The target was the TfoX N-terminal domain-containing protein from bacteria.

Target sequence: MAYDEALANRVRAALGDTRPVQEKRMFGGLVFMVRGKMCVSVGKERIMCRIDPAIHDAALECKGCRTVIMGGRSYCGYVYIDAEVVRGKRRLDYWVRLALDYNGR

Starting minibinder: MSEEGEELFEEFEKEGEEFLKEHLSSEEEQDLKIVAFSFFEEGYEDGIPKEKIAEFVRKYYGEDGEKYVKMFEEMIANQ

Folding the sequences together gives this model.
């Protein structure tokens, strides 16, 4: 199994239980779907968050946050956050809240 | 391919097949494609042979399979 189960448990706790969340395993990772849309995904040593594209550049000012780049293309509104950076509850809650706020729009 | 790589691919394939049964034709696909490709990359880094991942992508993305194989190969080549 590729994804970090302990990190996944922490993300689950940060999402809380006040709204429908579905968990989907795919390709060795875990995706937390909120209202049928990707919100946070958990891999081996990082999470990916779907955030408001308007705050993407501001989010990059945080250490351990980087743009998702695939096939040479940058994806505004998609960030990786290193698991090391979100080891503490407060920091993880920050990123999960940003993702939930965007998901709610 | 090592025994560990083969075991990783078997889990990868099983979970991917289950996911695709639910989402193959979903209209919210950009988010799910980006997430899937992030896991393709991590599977490769964990030791799944790139050829096995490419075969899986061809199998499950139909007419778009070669397009997505190219995207995957470019992604890992830019490491």
């Amino acid at each position: 199994m590729a994804y970090d189960e302990a990190l996944a448990n922490r993300v689950r706790a940060a999402l809380g239980d006040t709204r429908p969340v579905q968990e989907k395993r795919m390709f060795g990772g875990l995706v937390f779907m909120v209202r049928g849309k990707m919100c946070v995904s958990v891999g081996k040593e990082r999470i990916m968050c779907r955030i408001d594209p308007a705050i993407h550049d501001a989010a990059l000012e945080c250490k351990g946050c980087r743009t998702v780049i695939m096939g040479g293309r940058s994806y505004c509104g998609y960030v990786y956050i290193d698991a090391e950076v979100v080891r503490g509850k407060r920091r993880l809650d920050y990123w999960v809240r940003l993702a939930l706020d965007y998901n709610g729009r | 391919m090592s025994e560990e790589g083969e075991e990783l691919f078997e889990e990868f394939e099983k979970e991917g097949e289950e996911f695709l049964k639910e989402h193959l034709s979903s209209e919210e696909e950009q988010d799910l494609k980006i997430v899937a490709f992030s896991f393709f990359e991590e599977g490769y880094e964990d030791g799944i042979p790139k050829e096995k991942i490419a075969e899986f992508v061809r199998k499950y993305y139909g007419e778009d399979g070669e397009k997505y194989v190219k995207m995957f190969e470019e992604m890992i080549a830019n490491q």

All structures and effects described here were computed, not measured by experiment.

## Mutant 1: positions 32 and 75

The predicted outcome of changing the binder's L to Y at position 32 and M to L at position 75 was essentially unaltered engagement of the target. In helix 2, L32 had rested against target M33, whereas the tyrosine only grazed target M26. Position 75, in helix 4, remained marginal. The starting sequence stayed the working design.

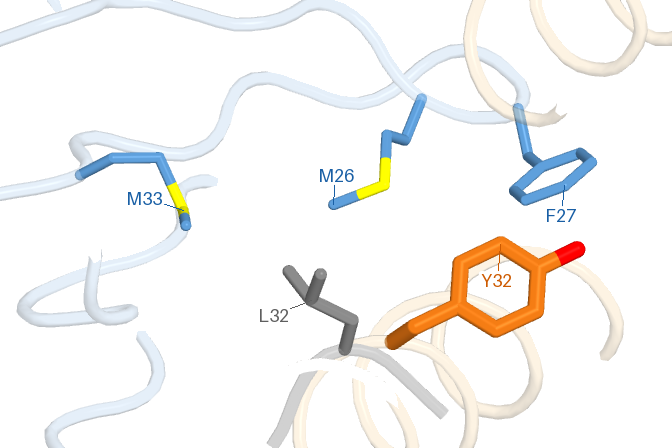
L to Y at position 32 near target M26, F27 and M33, with the old side chain gray, the new one orange and target residues blue. Each close-up shows one of several predicted models, with close polar atoms joined by dashes; the description keeps to bonds found in a majority of the models.

## Mutant 2: positions 31 and 43

Two changes were made to helix 2, D to S at position 31 and G to I at position 43, and predicted binding improved. Serine stayed against target Y78 but gave up the aspartate's hydrogen bond to it and its salt bridge with target R50. Binder E28 now paired with R50, perhaps compensating, while the isoleucine brushed target F27. Both changes entered the working design.

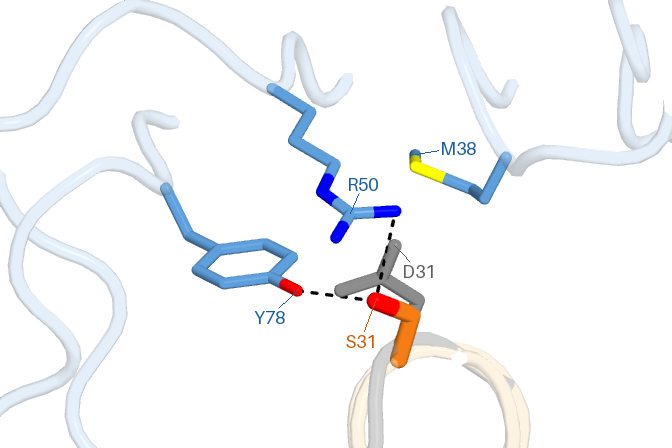
D to S at position 31, with target M38, R50 and Y78.

## Mutant 3: positions 12, 40 and 74

Changing F to Y at position 12, F to H at position 40 and E to K at position 74 was predicted to weaken binding, and no reliable complex emerged. Both phenylalanines had pressed against F27, in a target loop, while binder E74 was peripheral. More polar rings may suit that greasy contact poorly. The mutant was dropped.

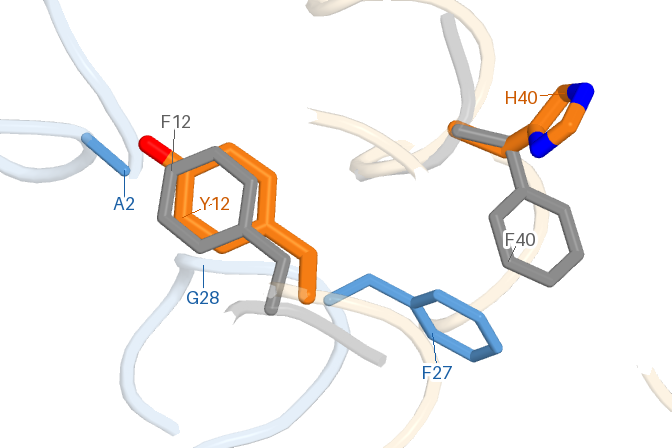
F to Y at position 12 and F to H at position 40, with target A2, F27 and G28.

## Mutant 4: position 39

F to G at position 39 lowered predicted binding relative to the working design. From helix 2, the ring had covered target M26, F27, G29 and V31. Glycine barely reached target F27 and G28, probably leaving that surface uncovered, and it also tends to destabilize helices. F39 was retained.

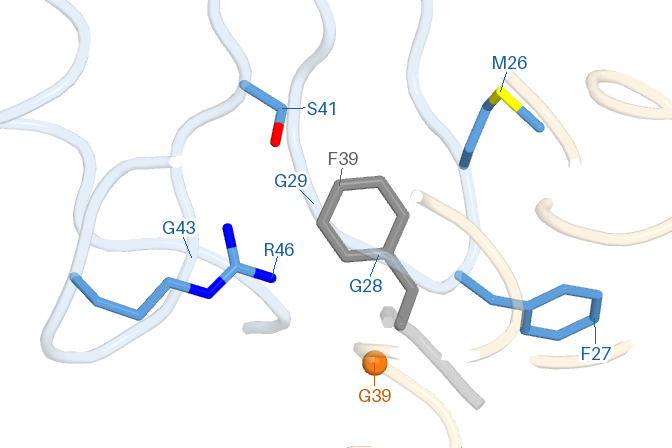
F to G at position 39, with target M26, F27, G28, G29 and S41.

## Mutant 5: position 39

With F to N at position 39, the interface was predicted to bind about as well as before. Asparagine kept contact with target F27 and hydrogen-bonded to the backbone of target M26. That bond, with new polar contacts elsewhere, may have offset the missing ring. The working design stood.

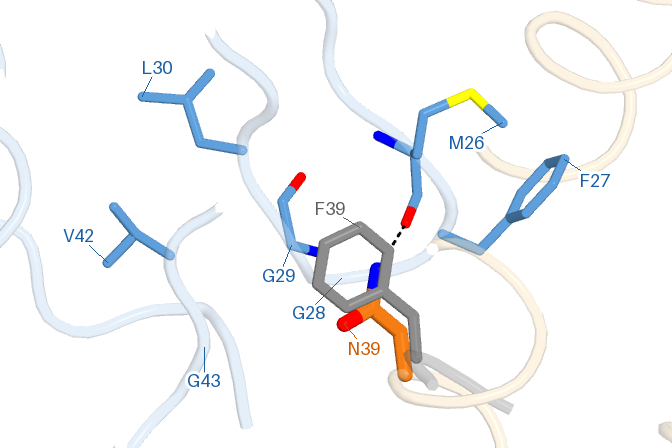
F to N at position 39, with target M26, F27, G28 and G29.

## Mutant 6: position 39

The predicted outcome of F to V at position 39 was a loss of engagement. Valine contacted only target F27, and binder S38 lost its hydrogen bond to target R46. Hydrophobicity alone seemed insufficient, since valine offered neither the ring's reach nor asparagine's hydrogen bond. It was discarded.

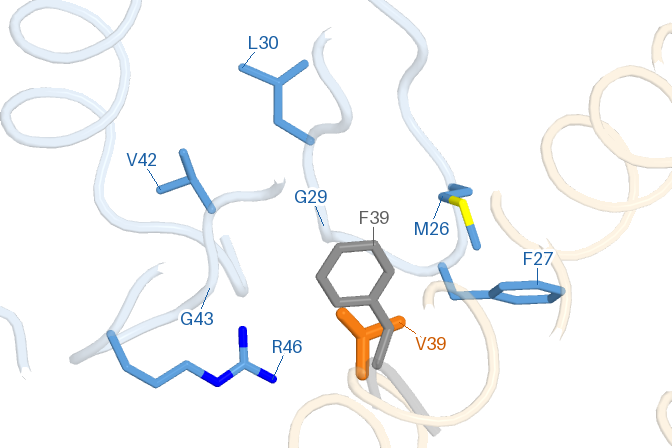
F to V at position 39, with target M26, F27, G29 and V42.

## Mutant 7: positions 35 and 46

Helix 2 received V to G at position 35 and D to Q at position 46, and predicted binding declined steeply, with no dependable placement on the target. V35 had leaned on target M38, and D46 had formed a salt bridge with target K44. Losing the nonpolar side chain, the charge or both could have been responsible. Neither change was kept.

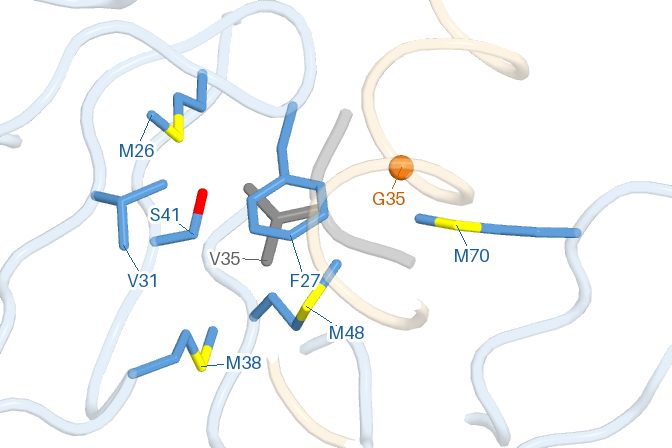
V to G at position 35, with target M26, V31, M38 and M48.

## Mutant 8: positions 9, 29 and 75

Changing F to W at position 9, E to Y at position 29 and M to Q at position 75 was predicted to strengthen binding greatly. From helix 1, the larger tryptophan reached target F27, where phenylalanine had made no lasting contact. Glutamine traded methionine's packing against target M70 for a hydrogen bond to the backbone of target G71. Position 29 stayed off the interface. Either new contact could have helped, and all three changes joined the working design.

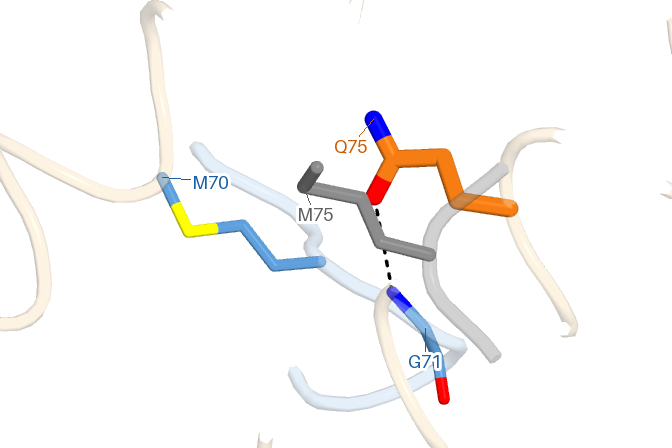
M to Q at position 75, with target M70 and G71.

## Mutant 9: positions 23 and 42

H to L at position 23 with E to L at position 42 sent predicted binding far below the working design's. The histidine's faint contact with target M33 and G36 vanished. L42 still met target K44 but no longer target M1, and binder S38 lost its hydrogen bond to target R46. Leucine was plausibly a poor substitute for an acid beside these basic residues. The pair was rejected.

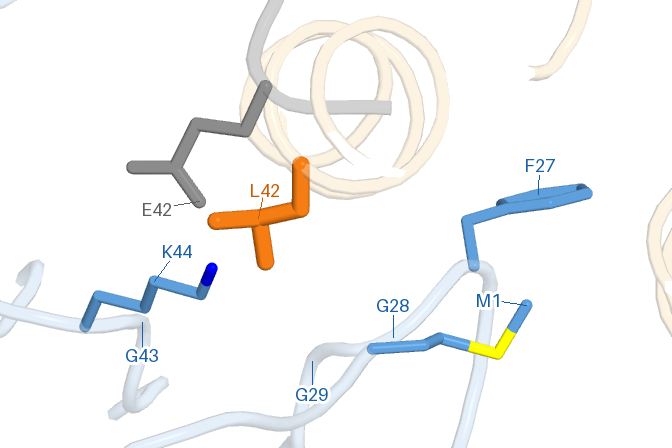
E to L at position 42, with target M1, G43 and K44.

## Mutant 10: positions 34 and 43

With I to S at position 34 and I to M at position 43, the mutant was predicted to bind much worse, and its position on the target was uncertain. Binder I34 had nestled among target M70, Y75 and Y78, and I43 had settled against target F27. Small, polar serine would probably fill the first site poorly, though methionine's share was unknown. Both isoleucines stayed.

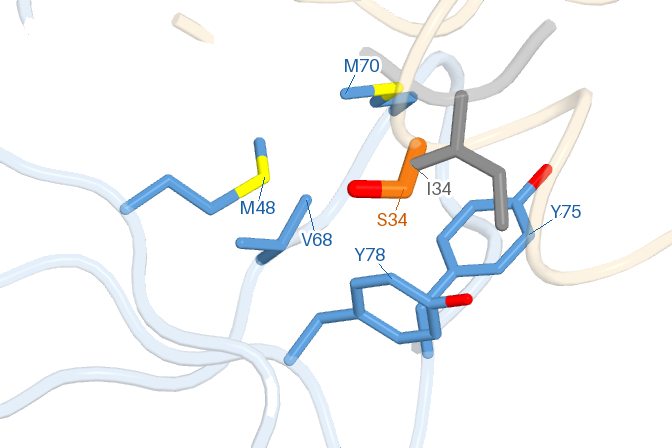
I to S at position 34, overlaid on the earlier design's pose, with target M70, Y75 and Y78.

## Mutant 11: positions 15, 31 and 46

The predicted outcome of E to I at position 15, S to R at position 31 and D to E at position 46 was a large loss, without a trustworthy complex. Binder E15 had only skimmed the target. S31 had by then been hydrogen-bonding to target R50 and Y78, so arginine may have brought crowding and charge repulsion. Lengthening D46 could also have disturbed its bonds to target K44 and the M1 backbone. None was adopted.

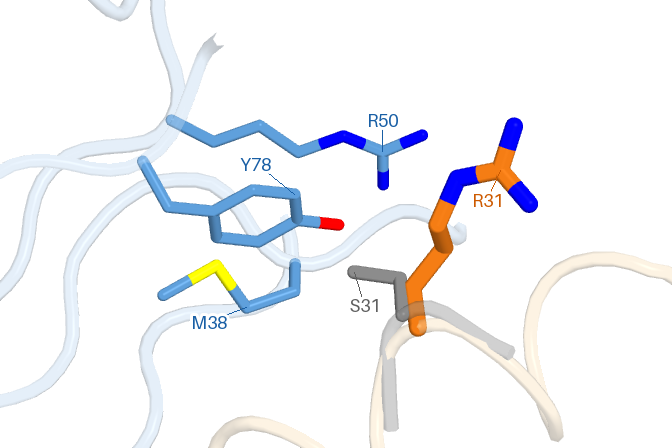
S to R at position 31, with target M38, R50 and Y78.

## Mutant 12: positions 34, 35 and 40

Three changes were made to helix 2: I to F at position 34, V to F at position 35 and F to Q at position 40. Predicted binding fell sharply, and no convincing arrangement was found. The new rings may have been too bulky where I34 met target M70, Y75 and Y78 and V35 met target M26, V31 and M38. Glutamine also removed an aromatic partner of target F27. The mutant was set aside.

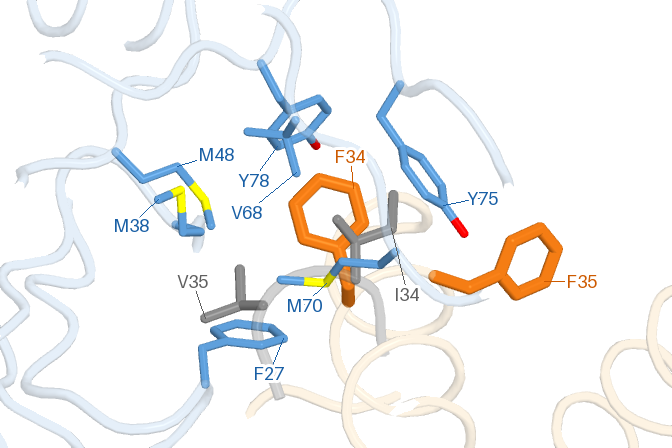
I to F at position 34 and V to F at position 35, with target M38, M70, Y75 and Y78.

## Mutant 13: position 67

Changing K to E at position 67 was predicted to strengthen binding. The lysine, in helix 4, had placed a positive charge near R73 in a target loop. Glutamate turned that likely repulsion into a salt bridge, and binder M71 also came to rest against R73. This became the working design.

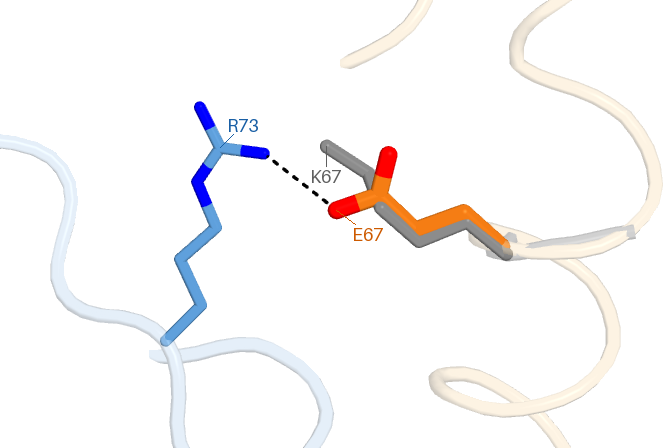
K to E at position 67, with target R73.

## Mutant 14: positions 19 and 37

F to L at position 19 with F to M at position 37 raised predicted binding over the working design. Leucine, in helix 1, kept the contacts with target K24 and M26 but lost those with V31 and M33, while binder L20 gained contact with target M26. Methionine met target M70, as phenylalanine had. The contacts did not clearly explain the gain. Both changes were carried forward.

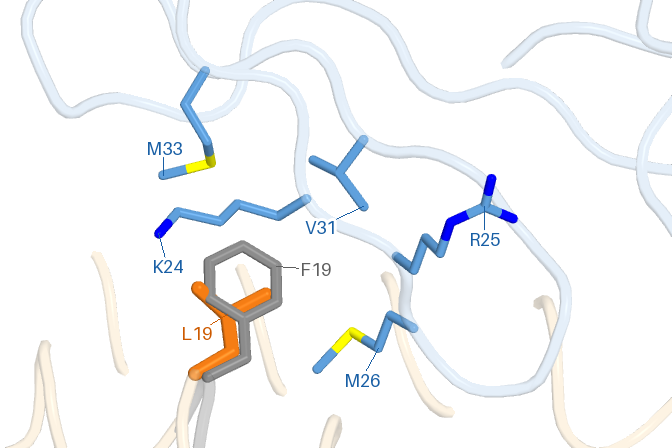
F to L at position 19, with target K24, M26, V31 and M33.

## Mutant 15: position 36

With A to T at position 36, the interface was predicted to bind worse. Both residues touched target M26 and F27 from helix 2, but with threonine, binder L20 lost target M26 and binder F39 lost target V42. The branched side chain may have nudged a snug fit apart. Alanine remained.

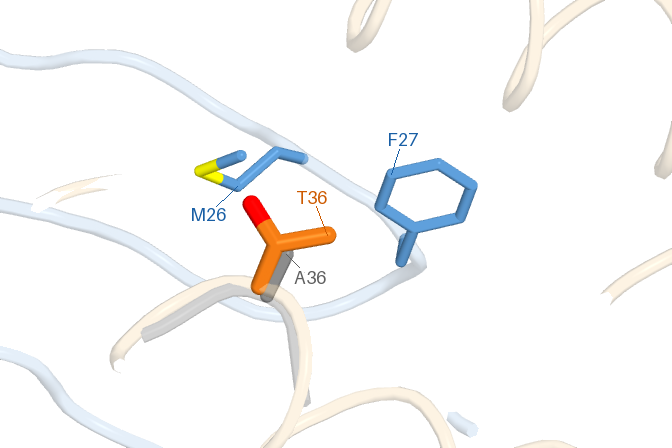
A to T at position 36, with target M26 and F27.

## Mutant 16: position 9

The predicted outcome of W to Y at position 9 was weaker engagement. Tyrosine, like the original phenylalanine, made no persistent contact with the target, and binder L19 slipped off target K24 and M26. Tryptophan's larger ring system appeared necessary to reach target F27, and it was kept.

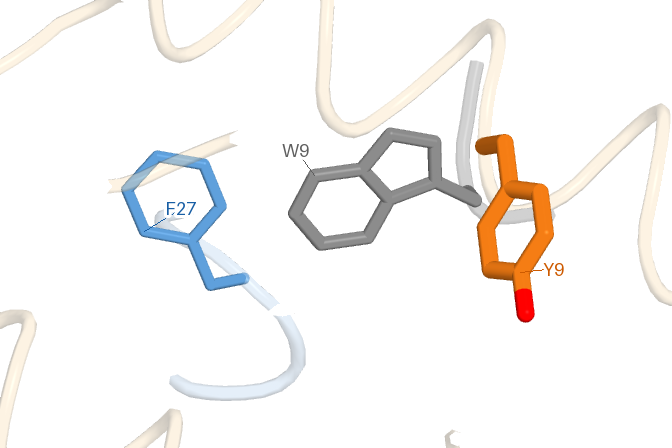
W to Y at position 9, with target F27.

## Mutant 17: positions 39 and 75

The binder received F to G at position 39 and Q to I at position 75, and predicted binding declined markedly. Glycine gave up the ring's contacts with target M1, M26, G29, V31 and V42. Isoleucine lay closer against target M70 and G71 than glutamine had, without rescuing the mutant. Given mutant 4, glycine probably caused at least part of the loss. Both were discarded.

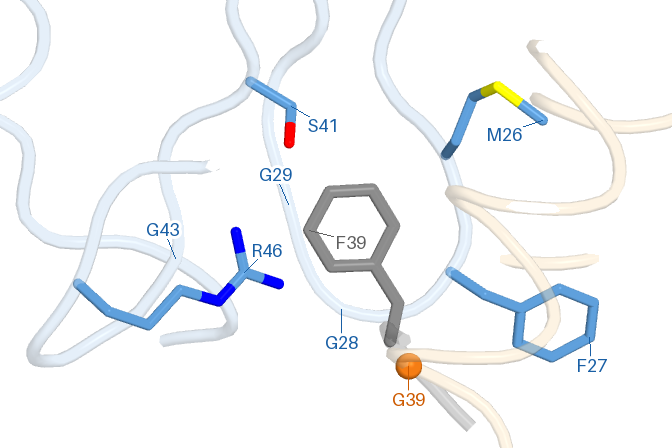
F to G at position 39, with target M26, F27, G28 and G29.

## Mutant 18: positions 19 and 42

Changing L to F at position 19 and E to Q at position 42 was predicted to weaken binding severely, leaving the binding mode unresolved. Binder E42 had formed a salt bridge with target R46 and a hydrogen bond to the backbone of target K44. Neutral glutamine could not supply the salt bridge. Earlier designs had accommodated F19, which made the lost charge the likelier cause, though it was not isolated. The working design stood.

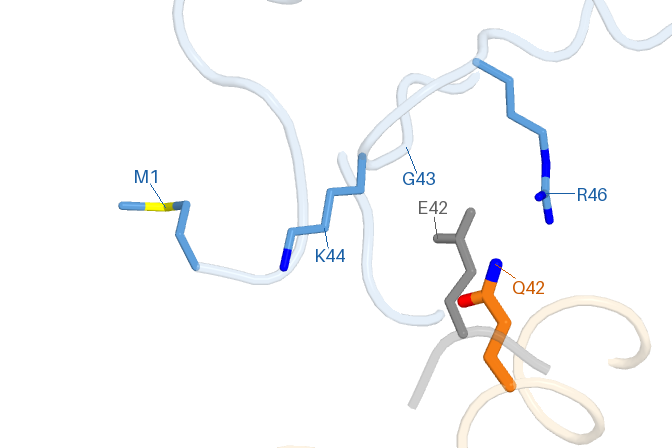
E to Q at position 42, with target M1, G43, K44 and R46.

## Mutant 19: positions 13 and 32

E to K at position 13 with L to E at position 32 put predicted binding far below the working design's, and no credible complex was obtained. Binder E13 had scarcely touched target F27, whereas L32 had rested on target M33. Tyrosine had been tolerated at position 32 in mutant 1, so a charge against that nonpolar surface may have been the problem. Neither change was kept.

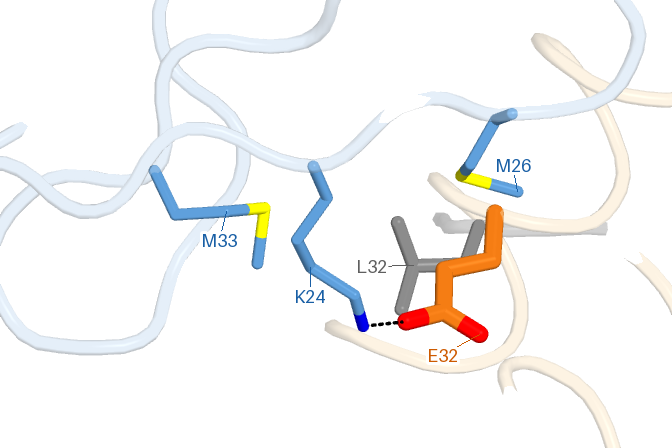
L to E at position 32, with target K24, M26 and M33.

## The resulting design

Mutant 14 was the best design overall. It was predicted to bind far better than the starting sequence, with a confidently modelled interface, and its changed residues were W9, L19, Y29, S31, M37, I43, E67 and Q75.

Final sequence: MSEEGEELWEEFEKEGEELLKEHLSSEEYQSLKIVAMSFFEEIYEDGIPKEKIAEFVRKYYGEDGEEYVKMFEEQIANQ

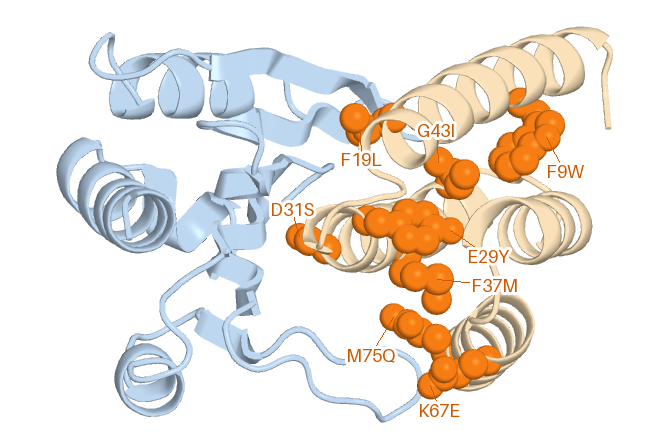
The final complex, with the target pale blue, the binder pale orange and side chains that differ from the start as orange spheres.

## What the target wanted

The predictions favored a nonpolar cradle around target M26 and F27, built from binder W9, F12, L19, L20, A36, F39, F40, I43 and F56. Single changes supported tryptophan at position 9 and small alanine at position 36. Position 39 suited a broad ring or a backbone-bonding asparagine, but not glycine or valine.

Along helix 2, which carried most of the interface, the favored designs held medium-sized nonpolar side chains: L32 against target M33, V35 against target M38, and I34 and M37 against target M70. Binder S38 and S31 supplied hydrogen bonds to target R46 and Y78, respectively.

Around these contacts, the predictions favored acids facing the target's basic residues, with binder E22, E28, E42, D46 and E67 pairing with target K24, R50, R46, K44 and R73, respectively. Only E67 was tested alone.

On the less certain evidence of combined changes, the predictions argued against neutralizing binder positions 42 and 46, placing arginine near target R50, putting very small or bulky residues at positions 34 and 35, and making the partners of target F27 and M33 strongly polar.